# A nanobody against a phage tail protein

Target, a phage tail protein (possibly a single domain of it): MSFVLKSSSSSSYSWPVTIKTPDNGARKEETFDARFKRLPQSRINEIQVLVQKRVKAIQDGEEDTSGVTDQSIADEVLCGWDEVNDGEGEPVPFNAKTKKEILEIPMLASAIIEAYFDSLVETKKGN

Starting nanobody, numbered sequentially along the chain: DVQLQASGGGSVQAGGSLRLSCVASQNVSDFRFMGWYRQVPGSQRERVALIVGERTIYAGSVEGRFTISRDNAKNSIYLQMNNLKPEDSAVYYCRAVLDDPYWGQGTQVTVSS

Predicted structure:
């Protein structure tokens, strides 16, 4: 039986993203299913370094000159979604325009990045 | 291919309890996450509960009343449903995710007032 090597750049997987939404008298957790791009390990490592650099710059009170933002990182890893609805309850289709619009929502890009790294840790622990 | 079999539905009066079971055709530890969803005819399917590693996440409408659990030895997840309300009446589906989702066939839960 031959070994079949599957390119990590040719596939994706689903993972839940949780956002806390304060308001209306109670804190509520909202969750949607993101589809994350399966990136090569070398690119995952680069993203980890960039995120750490950004966090350190903020902690040190220095200007972040990394050239990346939370939105740009989320844009790279996110390639689909389910359970994303507009204010009228209609599904929001995934495309370049809606992706950009949603990533402008405060804290959403950082929530996506956090979930993305959780997905990498959970799969490694899973056996 | 992945197969999921859901069971345990039935009819119960408000305030009662039911336990749903979902048996997978492979080790449940292989899935990235698993969960329970429900659907009322004419409405979109909604998420009820997820189990992700050791974390559990619940819809607000069921939190405190429903408990999702996993039994690796039996390749199963469960949904313990307590203090059932008529609004909980729906077809319940289990879901398991490798890279893509796999769905079980539904089991009907009917709660009468």
């Amino acid at each position: 039986m031959s070994f079949v090597l599957k390119s990590s750049s040719s596939s994706s997987y689903s993972w839940p993203v949780t956002i806390k939404t304060p308001d209306n008298g109670a804190r509520k957790e909202e969750t949607f299913d993101a589809r994350f791009k399966r990136l090569p390990q070398s690119r995952i490592n680069e993203i980890q370094v960039l995120v750490q650099k950004r966090v350190k710059a903020i902690q040190d009170g220095e200007e972040d000159t990394s050239g990346v933002t939370d939105q740009s990182i989320a844009d790279e890893v996110l390639c689909g979604w389910d359970e994303v609805n507009d204010g009228e309850g209609e599904p929001v289709p995934f495309n370049a325009k809606t992706k950009k619009e949603i990533l402008e929502i405060p804290m959403l890009a950082s929530a996506i990045i956090e979930a993305y790294f959780d997905s990498l840790v959970e799969t490694k622990k899973g056996n | 291919d992945v197969q999921l079999q859901a069971s345990g539905g039935g009819s119960v009066q408000a305030g009662g309890s039911l336990r749903l079971s979902c048996v997978a055709s492979q080790n449940v530890s292989d899935f990235r996450f698993m969960g329970w969803y429900r659907q009322v005819p004419g409405s979109q399917r909604e998420r009820v509960a997820l189990i992700v590693g050791e974390r559990t996440i619940y819809a607000g409408s069921v939190e405190g009343r429903f408990t999702i659990s996993r039994d690796n030895a039996k390749n199963s997840i469960y949904l313990q449903m307590n203090n059932l309300k008529p609004e909980d009446s729906a077809v319940y589906y289990c879901r398991a995710v490798l890279d893509d989702p796999y769905w079980g066939q539904g089991t009907q839960v009917t709660v009468s007032s």

All structures and binding effects described here came from computation rather than measurement.

## The CDR loops

Owing to F33I, in CDR1, the predicted complex weakened. F33 had rested against target S14, W15 and P16, whereas the mutant could not be placed reliably. A smaller, branched side chain probably covered this stretch of strand less well than a flat ring.

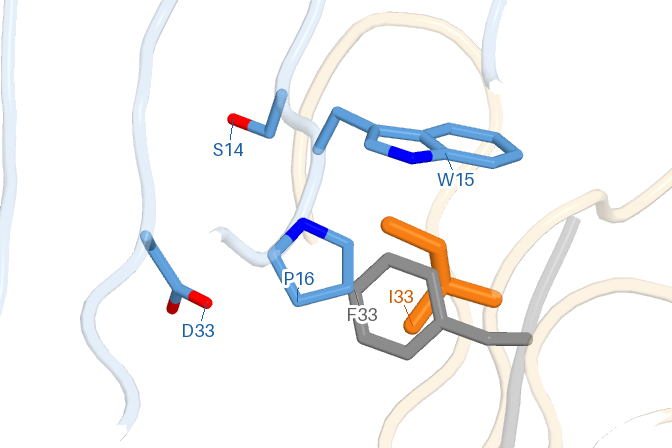
F33I near target S14, W15, P16 and D33, with the old side chain gray, the new one orange and target residues blue. Each close-up shows one of several predicted models, with close polar atoms joined by dashes; only those that persist from model to model count as bonds in the text.

Per the model, G53Y in CDR2 probably lowered affinity. The glycine had only grazed target E122, and tyrosine left the binding mode uncertain. The ring may have lacked room, or the loop may have needed glycine's flexibility.

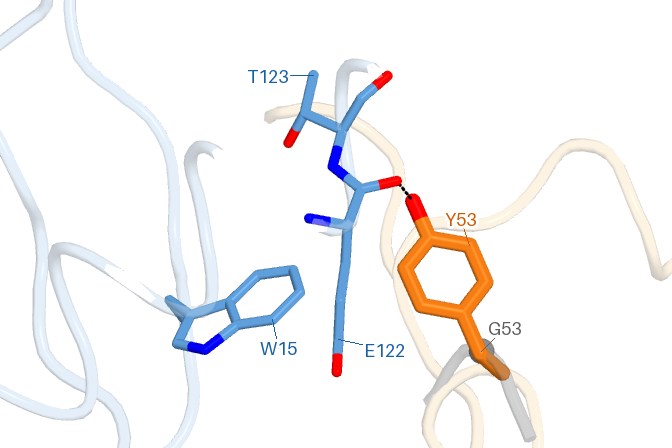
G53Y near target W15, E122 and T123.

Incorporating R32T in CDR1 reduced predicted affinity. R32 had lain against target Y13, W15 and T123, despite the like charge of nearby target R38. No dependable pose emerged with threonine, which perhaps could not reach the aromatic rings.

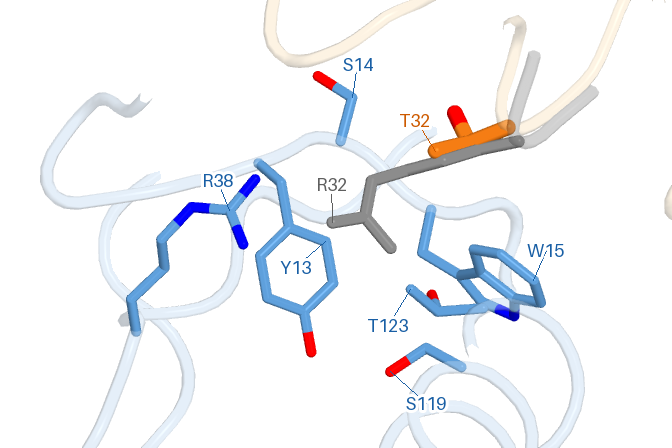
R32T near target Y13, W15, R38 and T123.

Given P101L in CDR3, the mutant was expected to fall short of the template, still the starting design. P101 had made only glancing contact with target R35, yet without it the model settled on no clear complex. Proline's rigidity may have steadied its neighbours D99 and D100, which formed salt bridges with target R38 and R35, respectively.

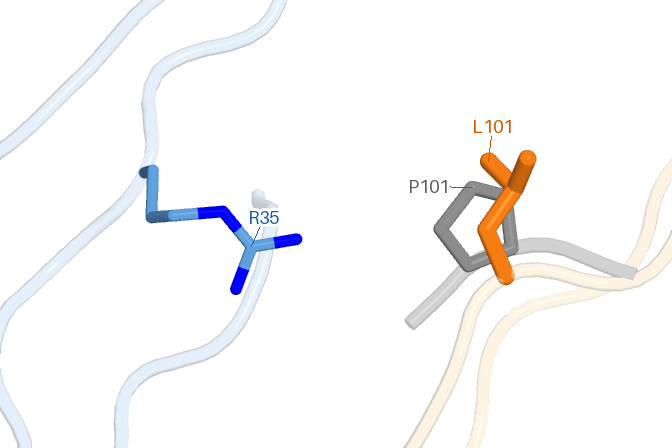
P101L near target R35, with the mutant laid onto the template's pose.

## CDR1 beside target Y13 and W15

Owing to R32Y, the modelled complex became weaker, and its arrangement was uncertain. Tyrosine might in principle have stacked with target Y13 or W15, but a large aromatic side chain was apparently not enough to replace arginine.

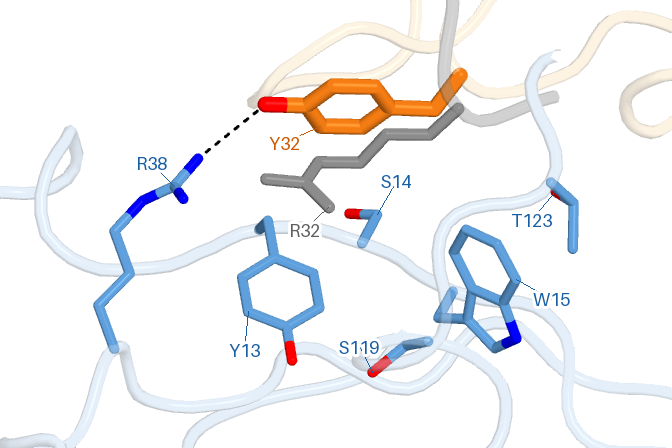
R32Y near target Y13, W15, R38 and T123.

Per the model, R32H probably left affinity about the same. Histidine kept the packing on target Y13 and W15, while the contact with T123 and the close approach to R38's like charge both disappeared. Framework R47 also lost its packing on target T31. Relief of repulsion may have offset these losses.

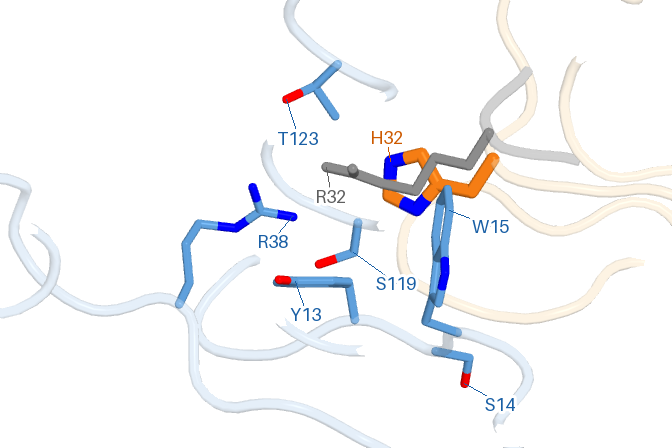
R32H near target Y13, W15, R38 and T123.

Incorporating R32K likewise made little difference to predicted affinity, and the template was retained. Of arginine's packing partners, lysine kept only target W15. The residues tolerated here could all carry a positive charge, which suggested attraction to the tryptophan ring, although histidine is often neutral.

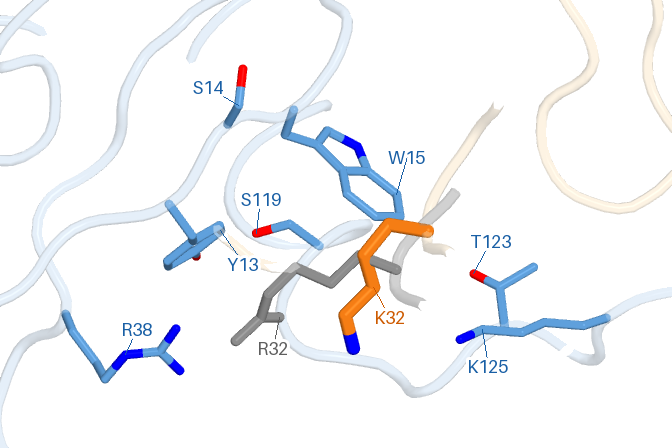
R32K near target Y13, W15, R38 and K125.

## The target strand around S14

Given D99N in CDR3, the mutant was expected to bind less well than the template. D99 had packed on target Y13, made a backbone-to-backbone hydrogen bond with S14 and formed a salt bridge with R38. Asparagine has nearly the same shape but no charge, so its failure to yield a reliable pose pointed to the salt bridge.

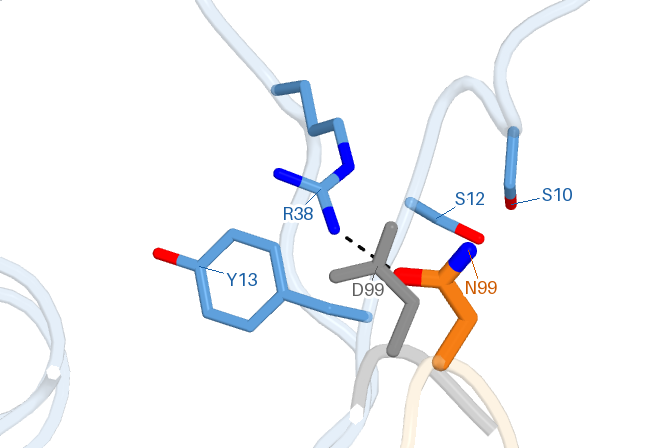
D99N near target S10, S12, Y13 and R38.

Owing to D99Y, the computed complex also weakened, again without a well-defined binding mode. Tyrosine offered more packing surface, but this apparently could not replace a carboxylate facing target R38.

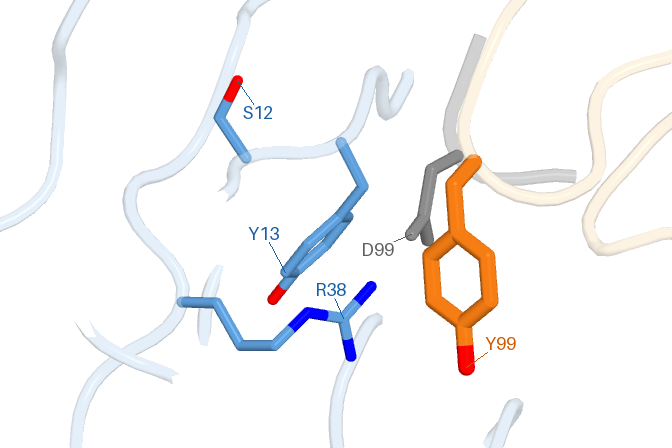
D99Y near target S12, Y13 and R38, with the mutant laid onto the template's pose.

Per the model, F33W in CDR1 probably boosted affinity greatly. Tryptophan preserved phenylalanine's packing on target S14, W15 and P16, extended it to target D33, and added a hydrogen bond to the S14 backbone. Elsewhere, binder R32 gained a hydrogen bond to the backbone of target S119, and framework Y37 gained one to target D33.

The indole seemed to suit this strand because it combines a broad face with an NH donor that neither phenylalanine nor isoleucine offers. This mutant became the template.

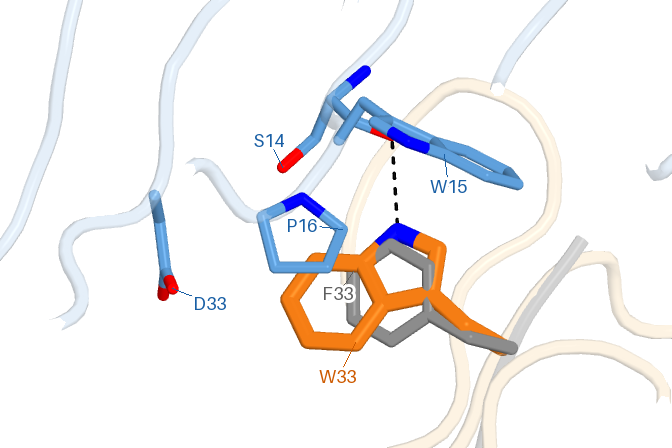
F33W near target S14, W15, P16 and D33.

## The far end of CDR2

Incorporating T56K left predicted affinity essentially unchanged, and the mutation was not kept. Neither threonine nor lysine made a persistent contact with the target, so the added charge presumably had no partner.

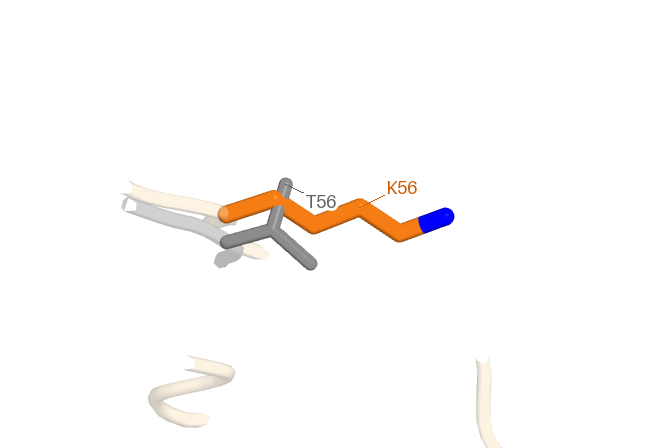
T56K, with no target residue close enough to be drawn.

Given I57T, the mutant was expected to fall far short of the template. I57 had brushed target T18, E29 and T31, while threonine made no lasting contact. Binder V52 gained packing on target E122, but R32 lost its contact with target W15 and its hydrogen bond to S119, and W33 no longer packed on target S14. The isoleucine may therefore have helped position the binder so that CDR1 could seat properly.

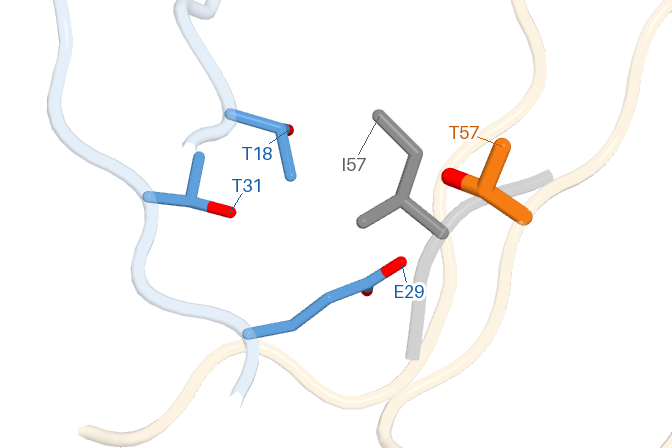
I57T near target T18, E29 and T31.

## The loop anchors and their neighbours

Owing to R32I, the predicted complex weakened sharply. In the W33 template, R32 had packed on target Y13 and W15 and hydrogen-bonded to the S119 backbone. The mutant had no convincing placement. Like threonine and tyrosine, isoleucine cannot carry a positive charge, and its side chain also lacks a hydrogen-bond donor.

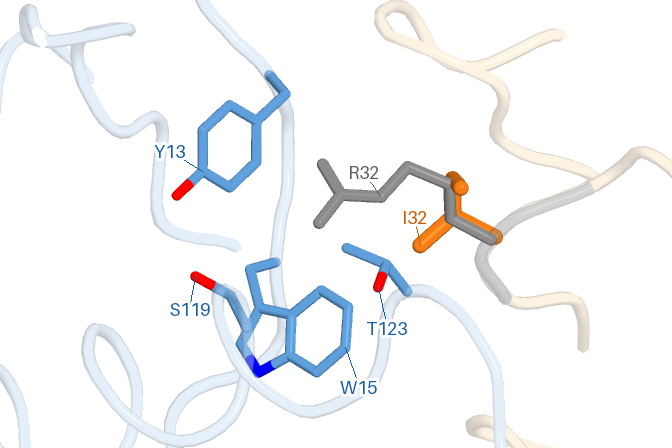
R32I near target Y13, W15, S119 and T123.

Per the model, D99S probably lowered affinity greatly, and no trustworthy pose remained. Serine is polar, but it is short and neutral and could not reproduce the salt bridge to target R38. The W33 template thus appeared to need this charge too.

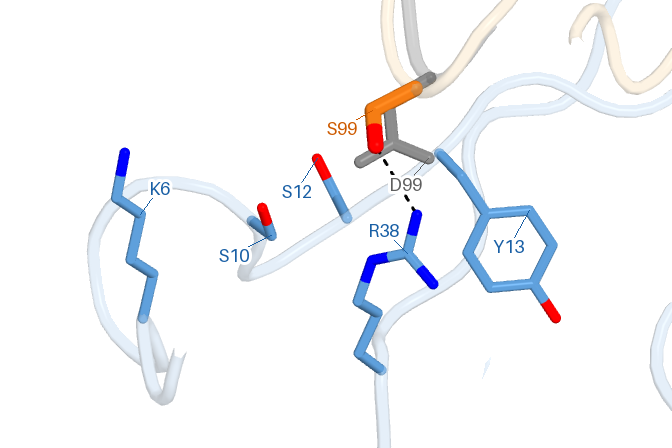
D99S near target S10, S12, Y13 and R38.

Incorporating V97T in CDR3 boosted predicted affinity. Valine and threonine both merely skimmed target S14, so direct contact did not explain the gain. Elsewhere, framework Y37 switched its hydrogen bond from target D33 to E83, framework R47 formed a salt bridge with E83, and V52 gained packing on target P16. Exchanging a methyl for a hydroxyl may have subtly adjusted how the binder sat. The mutant carrying F33W and V97T became the template.

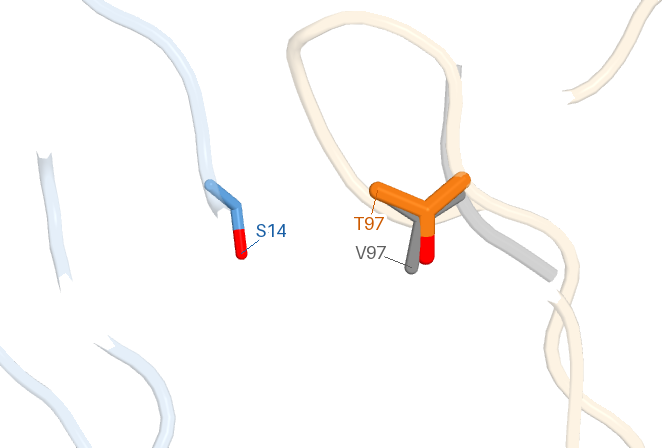
V97T near target S14.

Given L50F in CDR2, the mutant was expected to bind far less well than the new template. Leucine had lightly touched target P16 and T31, and phenylalanine packed on both. However, W33 lost its packing on target S14, and framework Q44 lost a hydrogen bond to the backbone of target G89. The larger ring probably improved its own contacts by displacing more valuable ones.

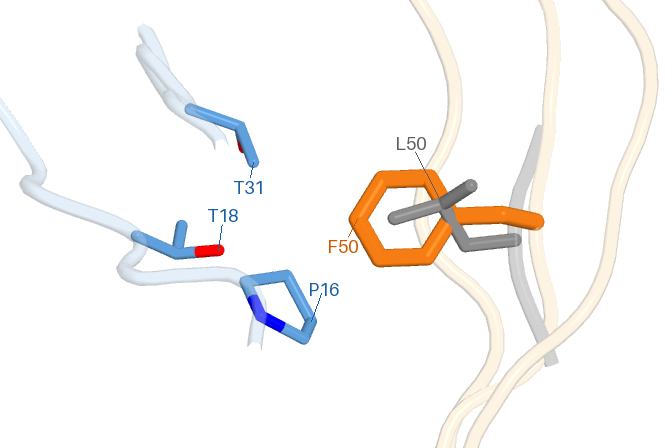
L50F near target P16, T18 and T31.

Owing to D99L, the modelled complex weakened greatly. Leucine retained the packing on target Y13 and the backbone hydrogen bond with S14, but the salt bridge to R38 was gone, and binder V52 lost its packing on target P16. Since the other local contacts survived, this mutant gave the clearest sign that the negative charge mattered.

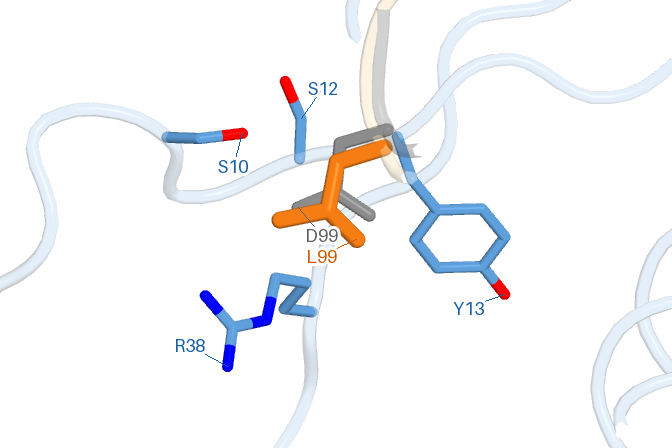
D99L near target S10, S12, Y13 and R38.

## The assembled interface

The best design carried F33W and V97T. It was predicted to bind far better than the starting nanobody, with moderate confidence in the modelled interface.

Final sequence: DVQLQASGGGSVQAGGSLRLSCVASQNVSDFRWMGWYRQVPGSQRERVALIVGERTIYAGSVEGRFTISRDNAKNSIYLQMNNLKPEDSAVYYCRATLDDPYWGQGTQVTVSS

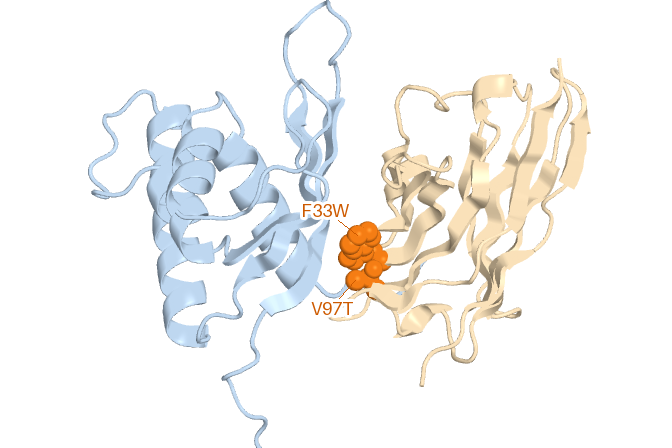
The whole final complex, with the target pale blue, the binder pale orange and the side chains changed by F33W and V97T as orange spheres.

The predictions favored a binder that gripped the target strand from Y13 to P16 through positions 32, 33 and 99. Position 33 did best with tryptophan, which covered the strand and hydrogen-bonded to its backbone. Position 99 called for aspartate opposite target R38, and every neutral replacement tried fared worse. Position 32 suited arginine against target Y13 and W15. Histidine and lysine were tolerated there in the starting design, while threonine, tyrosine and isoleucine were disfavored.

Complementary charges surrounded this grip in the final model: binder D100 paired with target R35, R95 with D33 and E83, R47 with E83, and R45 with D82. Binder Y37, Q44 and V52 added hydrogen bonds or packing, although none of these supporting positions was tested by mutation.

Among the lightly contacting residues, the predictions favored threonine over valine at 97 and the retention of L50, G53, I57 and P101. They argued against aromatic bulk at 50 or 53, a smaller polar residue at 57, and leucine at 101. A sparse set of target contacts did not mean that a position was free to change.